# Mutating a nanobody against the toxin RelE

The target is the addiction module toxin RelE from Planctomycetia, or possibly one domain of it.

Target sequence: MELDEFQDEWKELGLDIENDLWALQLMIMSGPKDSPVIPGTGGLRKIRFAPGRWKKGKSGAARICYVYFEEHWMVLLVTVYGKNEKDNLTEDEKAGIKQYIHMIEKFLSERDFR

Starting nanobody, numbered sequentially along the chain: QVQLVESGGGLVQAGGSLRLSCAASESFFKFTGIGWFRQAPGPEREFVATIRLKSGSTYYRNSVKGRFTISRDNAKNTVYLQMNNMKPEDTAVYYCAATRMRIGDVIAFIVYWGQGTQVTVSS

Modelled complex:
Amino acid sequence: MELDEFQDEWKELGLDIENDLWALQLMIMSGPKDSPVIPGTGGLRKIRFAPGRWKKGKSGAARICYVYFEEHWMVLLVTVYGKNEKDNLTEDEKAGIKQYIHMIEKFLSERDFR
Amino acid sequence: QVQLVESGGGLVQAGGSLRLSCAASESFFKFTGIGWFRQAPGPEREFVATIRLKSGSTYYRNSVKGRFTISRDNAKNTVYLQMNNMKPEDTAVYYCAATRMRIGDVIAFIVYWGQGTQVTVSS
Repeated sequence: MELDEFQDEWKELGLDIENDLWALQLMIMSGPKDSPVIPGTGGLRKIRFAPGRWKKGKSGAARICYVYFEEHWMVLLVTVYGKNEKDNLTEDEKAGIKQYIHMIEKFLSERDFR
Repeated sequence: QVQLVESGGGLVQAGGSLRLSCAASESFFKFTGIGWFRQAPGPEREFVATIRLKSGSTYYRNSVKGRFTISRDNAKNTVYLQMNNMKPEDTAVYYCAATRMRIGDVIAFIVYWGQGTQVTVSS
């Protein structure tokens, strides 16, 4: 997901770019490996995120798919979507994500981003 | 390498105060934000307080609001956590953490952690 598309979807979900994106980072930092890897994706994890001001249960939370590259101390934010937009990844989508993650990991191995 | 160095931990009686410091080895304006996490025995590492470095906006865990205050000294690349009216449940190893966003064709962040400093609140 490109930066402009991510920002648009983030805003459409009612999330603030400054404070809510930071809150997401803090949640992931608390346990970046706590969510299991989605099988067939090569490292994709999903977390549900709702800021505290949403006071309702997590059923309305945003879904964030991310990858944790532990050797590089890096979290890659892959997609964001609402509860009713998507339930499950198809096998074709999983394969495409796996290729994408492999390309990103290869790119990171050739550079030092720390 | 970016390094974060915590100081100021120790033993305090319930109702007491401590001030933690986190000094960054580089200009902390390279970070998106910096703040504090803590880890008690058993539970996972939990968020405590953070400050966004461009805006100065702060965000606190609900259980510490009104008791803890995060602040910064830009000249010293240092962030402080003032902890007042401390309770036994505040006992934990406190970690300074910072992130740097990587923005281009992708959205990513790099996380930097300090070594941790023990805070113990006796009843």

Nothing here is measured: the structures are modelled, and every effect on binding is a judgment drawn from how a prediction model rates the interface.

1. What does V111I do? Val111, in the binder's CDR3, rests against the target's Met29 and shares a backbone hydrogen bond with its Trp73. Predicted affinity is higher, and this mutant becomes the best design so far. Ile111 has the same partners, so the contacts don't explain the gain, though its extra carbon may fill the space beside Met29 better.

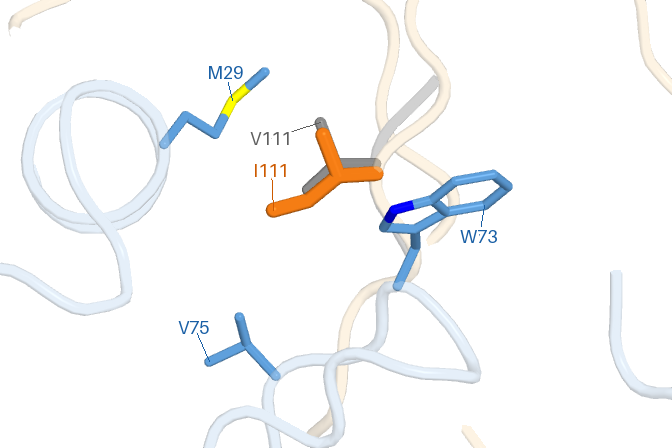
V111I with the target's Met29, Trp73 and Val75, showing the old side chain in gray, the new one in orange and target residues in blue. Dashes in these pictures mark polar contacts in a single prediction; the text counts only contacts that most of the models share.

2. How does M101Q fare? Met101 in CDR3 lies against Leu21, on a target helix. Computed binding is about the same, so methionine stays. Gln101 only grazes the target's Gln25, and the binder's Thr99 loses its hydrogen bond to that residue. Neither lost contact seems essential.

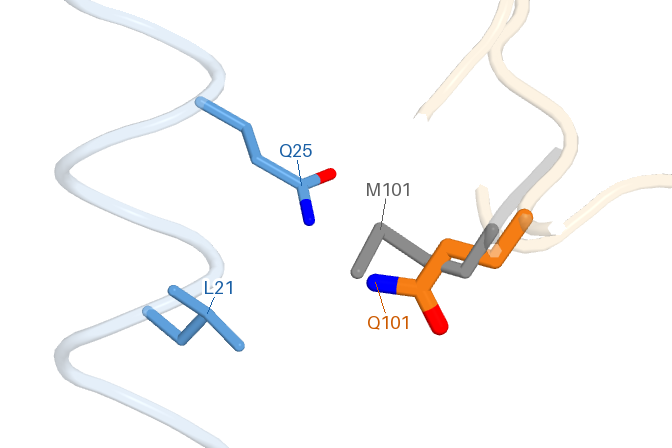
M101Q beside the target's Leu21 and Gln25.

3. Does branching matter in I107L? Ile107 in CDR3 touches the target's Leu3, Phe6 and Leu77, and its backbone hydrogen-bonds to Leu77. The swap is predicted to be tolerated, with no gain, and is not kept. Leu107 holds these contacts and adds the target's Leu21. This greasy patch appears to accept either shape.

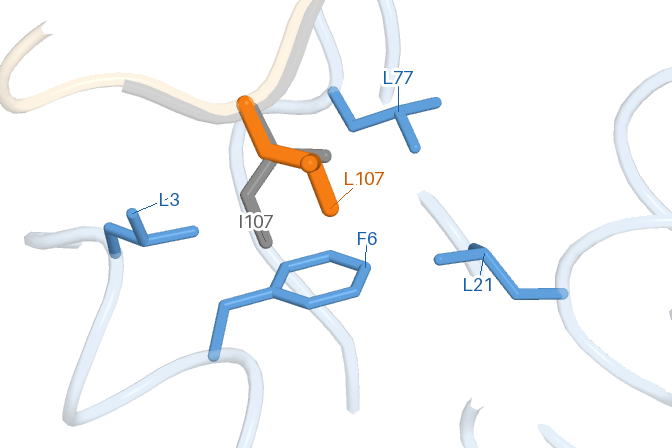
I107L among the target's Leu3, Phe6, Leu21 and Leu77.

4. What happens with A98P? Ala98 sits at the base of CDR3 and has no consistent contact with the target. The mutant is far less likely to bind, by the model, which cannot place it reliably, and it is dropped. Proline restricts the backbone and lacks an amide hydrogen, so it may distort the strand that launches the loop.

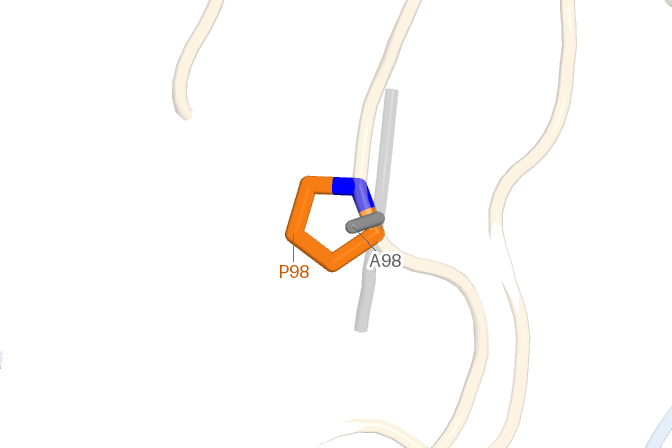
A98P laid onto the earlier design's pose, with no target residue near enough to draw.

5. What about T99D with Y112A, both in CDR3? Thr99 hydrogen-bonds to the target's Gln25 and touches Met29, while Tyr112 brushes the target's Phe113 and Arg114. Computed binding goes down sharply, and both mutations are discarded. No dependable complex emerges. A charge next to Met29 could be costly, as could losing the tyrosine ring, but the pair can't be separated.

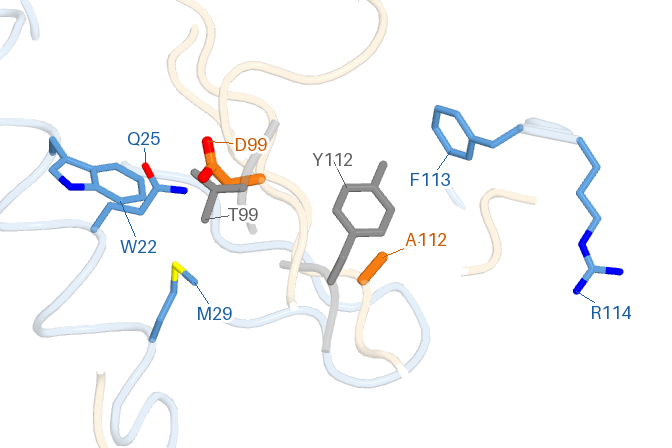
T99D and Y112A with the target's Trp22, Gln25, Met29, Phe113 and Arg114.

6. What does F109I change? Phe109 in CDR3 sits between a target helix and strand, touching Gln25, Ile28 and Val75 and making a backbone hydrogen bond to Val75. Predicted affinity is essentially unchanged, and phenylalanine stays. Ile109 keeps that bond and trades Ile28 for Leu77 on the target. A nonpolar side chain apparently serves here even without a ring.

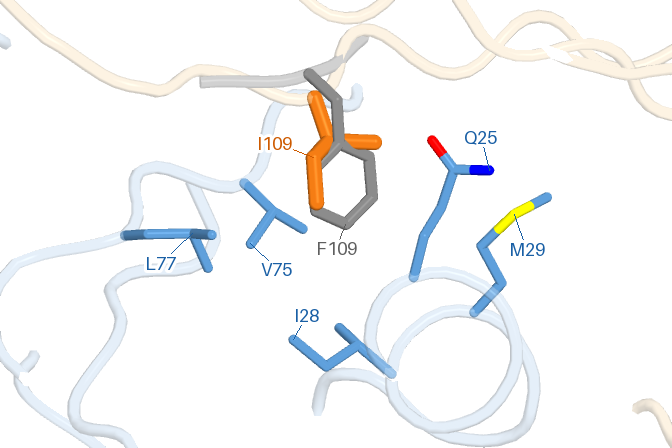
F109I with the target's Gln25, Ile28, Met29, Val75 and Leu77.

7. How do G33T and F109W do together? Gly33 in CDR1 just reaches the target's Trp22, and Phe109 meets its Gln25, Ile28 and Val75. The pair is predicted to weaken binding and is set aside. Yet Thr33 leans on Trp22 and hydrogen-bonds to Gln25, and Trp109 adds the target's Leu21, Leu24 and Leu77. Meanwhile the binder's Thr32 loses Trp22 and its Arg52 stops resting on the target's Glu18. Added bulk at either site may shift the fit.

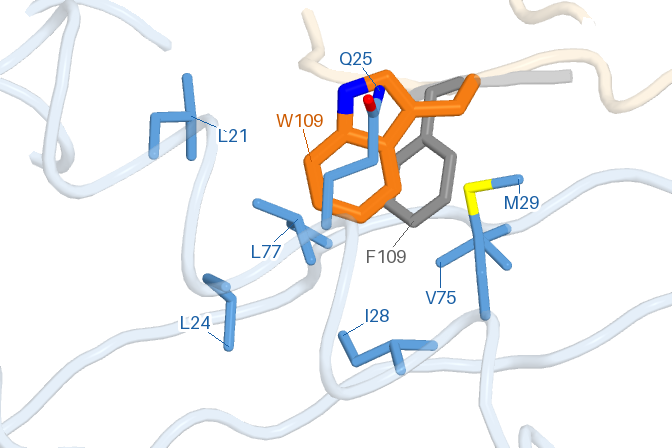
F109W with the target's Leu21, Leu24, Gln25, Ile28, Met29, Val75 and Leu77.

8. What follows from F109S plus I110F? Phe109 contacts the target's Gln25, Ile28 and Val75, and its neighbor Ile110 covers the target's Trp73, Met74 and Phe113. The combination is predicted to be severely damaging and is not kept. The model finds no convincing binding position. Small, polar serine may leave a nonpolar hollow empty, or Phe110 may crowd the strand.

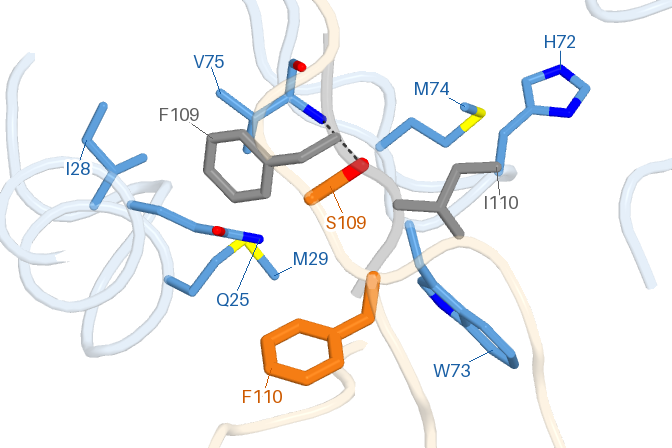
F109S and I110F with the target's Gln25, Ile28, Met29, His72, Trp73, Met74 and Val75.

9. Can lysine stand in for arginine in R52K? Arg52 in CDR2 forms a salt bridge with the target's Glu18, hydrogen-bonds to Asn19 and lies along Trp22. Computed binding holds level, and arginine remains. Lys52 keeps the salt bridge and the Trp22 contact, and bonds to the Glu18 backbone instead of Asn19. A long, positive side chain of either kind seems adequate.

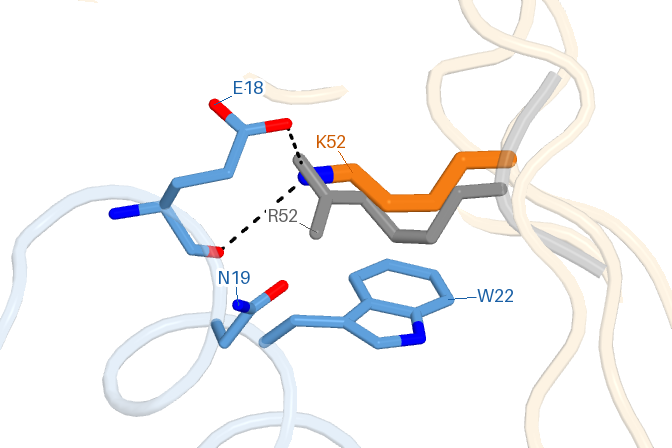
R52K near the target's Glu18, Asn19 and Trp22.

10. What is the effect of I103M with F109Y? Ile103 in CDR3 has no lasting target contact at this stage, while Phe109 touches the target's Gln25, Ile28 and Val75. Predicted affinity is much lower, so neither is carried forward. Met103 finds no steady partner either, and Tyr109 gives up Ile28 while reaching the target's Leu77. Its hydroxyl may sit poorly there, but this mutant can't apportion the loss.

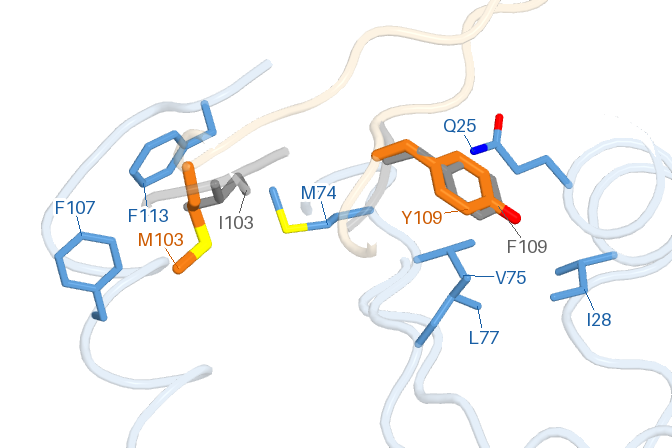
F109Y and I103M with the target's Gln25, Ile28, Met74, Val75, Leu77, Phe107 and Phe113.

11. And F109Y alone? This adds only a hydroxyl to the ring that meets the target's Gln25, Ile28 and Val75. Computed binding goes down, though less than in mutant 10, and Phe109 is retained. Tyr109 keeps the backbone bond to Val75 but again loses Ile28. Burying a polar group in this mostly nonpolar spot is the likely cost. The comparison suggests that I103M adds a penalty alongside it, which the contacts don't explain.

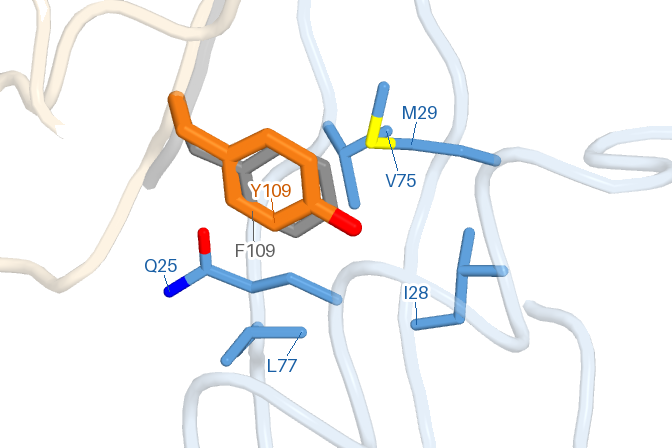
F109Y with the target's Gln25, Ile28, Met29, Val75 and Leu77.

12. Where do A108L and I111M lead? In CDR3, Ala108 faces the target's Met74 and Leu76, and Ile111 touches Met29 while pairing with the Trp73 backbone. Together they are predicted to be advantageous, giving a new best design so far. Leu108 meets the same residues with a larger side chain. Met111 keeps the old contacts, extends to the target's Tyr68 and Trp73, and gains a backbone hydrogen bond to its Arg114. Fuller nonpolar coverage may be the reason, from either mutation or both.

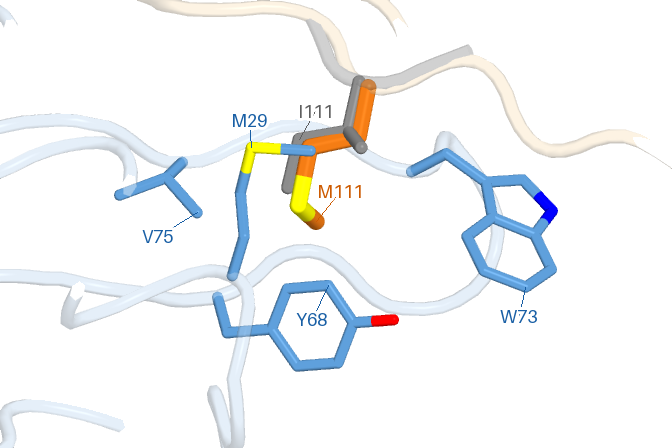
I111M with the target's Met29, Tyr68, Trp73 and Val75.

13. What comes of R102Y with the reversal M111I? Arg102 in CDR3 hydrogen-bonds to the backbone of the target's Phe113, and Met111 touches its Met29, Tyr68, Trp73 and Arg114. The mutant is about as likely to bind, by the model, so Arg102 and Met111 stay. Tyr102 has no regular partner, and Ile111 retains only Met29 and the Trp73 backbone bond. This hints that Leu108 matters more than Met111 in mutant 12, although R102Y clouds the comparison.

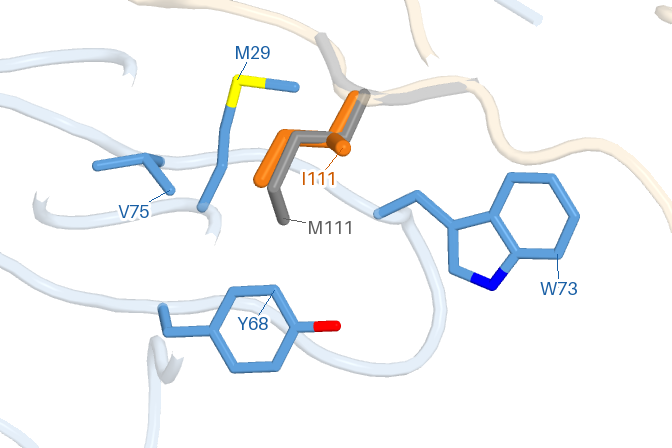
M111I with the target's Met29, Tyr68, Trp73 and Val75.

14. What do A97S and D105G bring? Both are in CDR3, where Ala97 skims the target's Met29 and Asp105 lightly touches its Leu3. The pair is predicted to strengthen binding greatly, and this is now the best design so far. Ser97 makes no steady contact and Gly105 only brushes the target's Glu5. Elsewhere, the binder's Thr32 gains a hydrogen bond to Gln25 and its Lys54 a salt bridge to Glu18, while some helix contacts lapse. Removing a negative charge near the target's acidic N-terminus, or freeing the loop with glycine, might let the binder settle better, but Ser97 could also contribute.

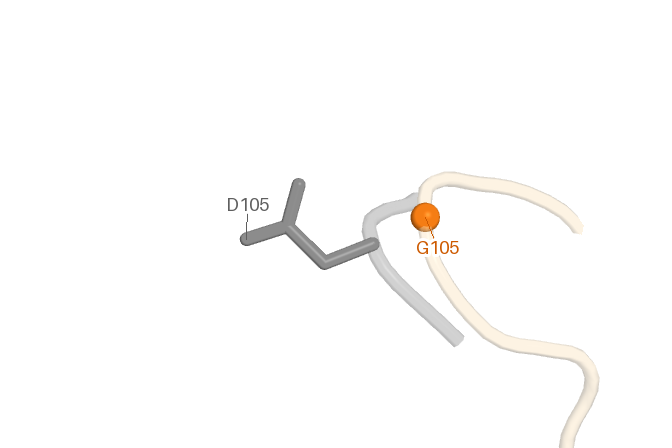
D105G, with no target residue close enough to be drawn.

15. How does Y59L combine with G104L? Tyr59 in CDR2 hydrogen-bonds to the target's Trp22 and presses against it and Leu26, while the Gly104 backbone in CDR3 bonds to the target's Gln7. Predicted affinity is far lower, and both are rejected. Leu59 hardly reaches Trp22 or Leu26, and Leu104 touches the target's Phe113 instead of Gln7. The binder's Thr32 and Arg100 also lose their hydrogen bonds to Gln25. The missing tyrosine, a stiffer loop, or both could be responsible.

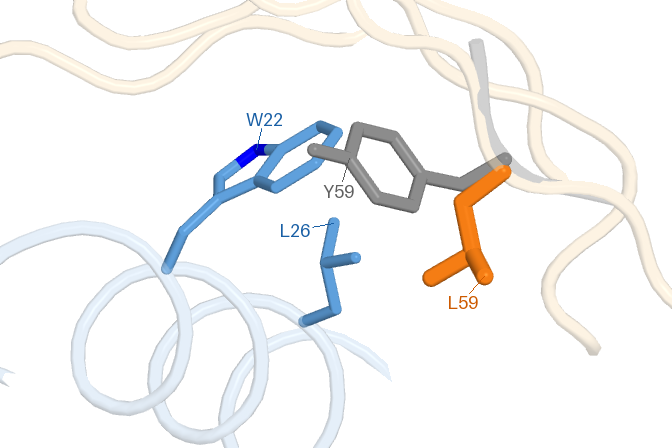
Y59L with the target's Trp22 and Leu26, the old binder laid onto the new pose.

16. What does a charge do in Y112D? Tyr112, at the end of CDR3, lies against the target's Arg114. Computed binding barely moves, so tyrosine is kept. Asp112 forms a salt bridge with Arg114, but the binder's Arg100 now sits close to that same positive charge. Attraction and repulsion may roughly cancel.

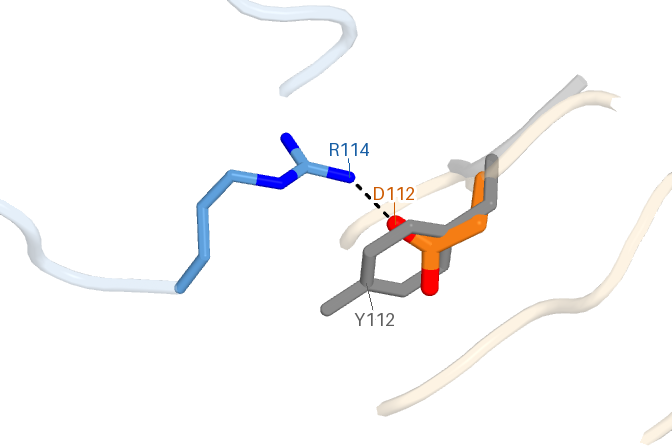
Y112D beside the target's Arg114.

The best design overall is mutant 14, which differs from the start by A97S, D105G, A108L and V111M. Its interface is modelled with confidence, and its predicted affinity is far higher than the starting nanobody's.

Final sequence: QVQLVESGGGLVQAGGSLRLSCAASESFFKFTGIGWFRQAPGPEREFVATIRLKSGSTYYRNSVKGRFTISRDNAKNTVYLQMNNMKPEDTAVYYCSATRMRIGGVILFIMYWGQGTQVTVSS

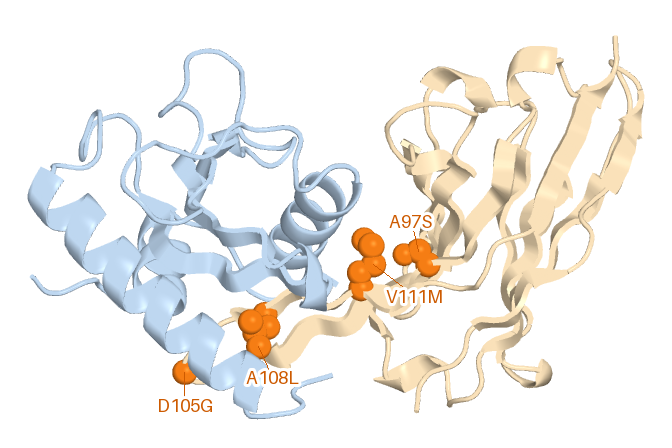
The whole final complex, with the target in pale blue, the binder in pale orange and side chains that differ from the start as orange spheres.

The predictions favor a CDR3 that runs along the target's strand, with binder positions 107, 109 and 111 making backbone hydrogen bonds to Leu77, Val75 and Trp73. These positions suit nonpolar side chains: isoleucine or leucine at 107, phenylalanine or isoleucine at 109, and methionine or isoleucine at 111. Between them, the binder's Leu108 and Ile110 cover the target's Leu76 and Met74.

On the helical face, the model favors arginine or lysine at binder position 52, near the target's Glu18, and keeping Tyr59 against its Trp22 and Leu26. It also favors Gly104 and Gly105 in the loop together with Ser97, though each of these, like Tyr59 and Leu108, is tested only alongside another mutation. Binder positions 101, 102 and 112 look more forgiving.

The clearest things to avoid are proline at binder position 98 and tyrosine at 109. Serine or tryptophan at 109, aspartate at 99 and methionine at 103 are suspect, since each belongs to a pair predicted to weaken binding. Extra contacts or a new salt bridge do not by themselves promise a better prediction.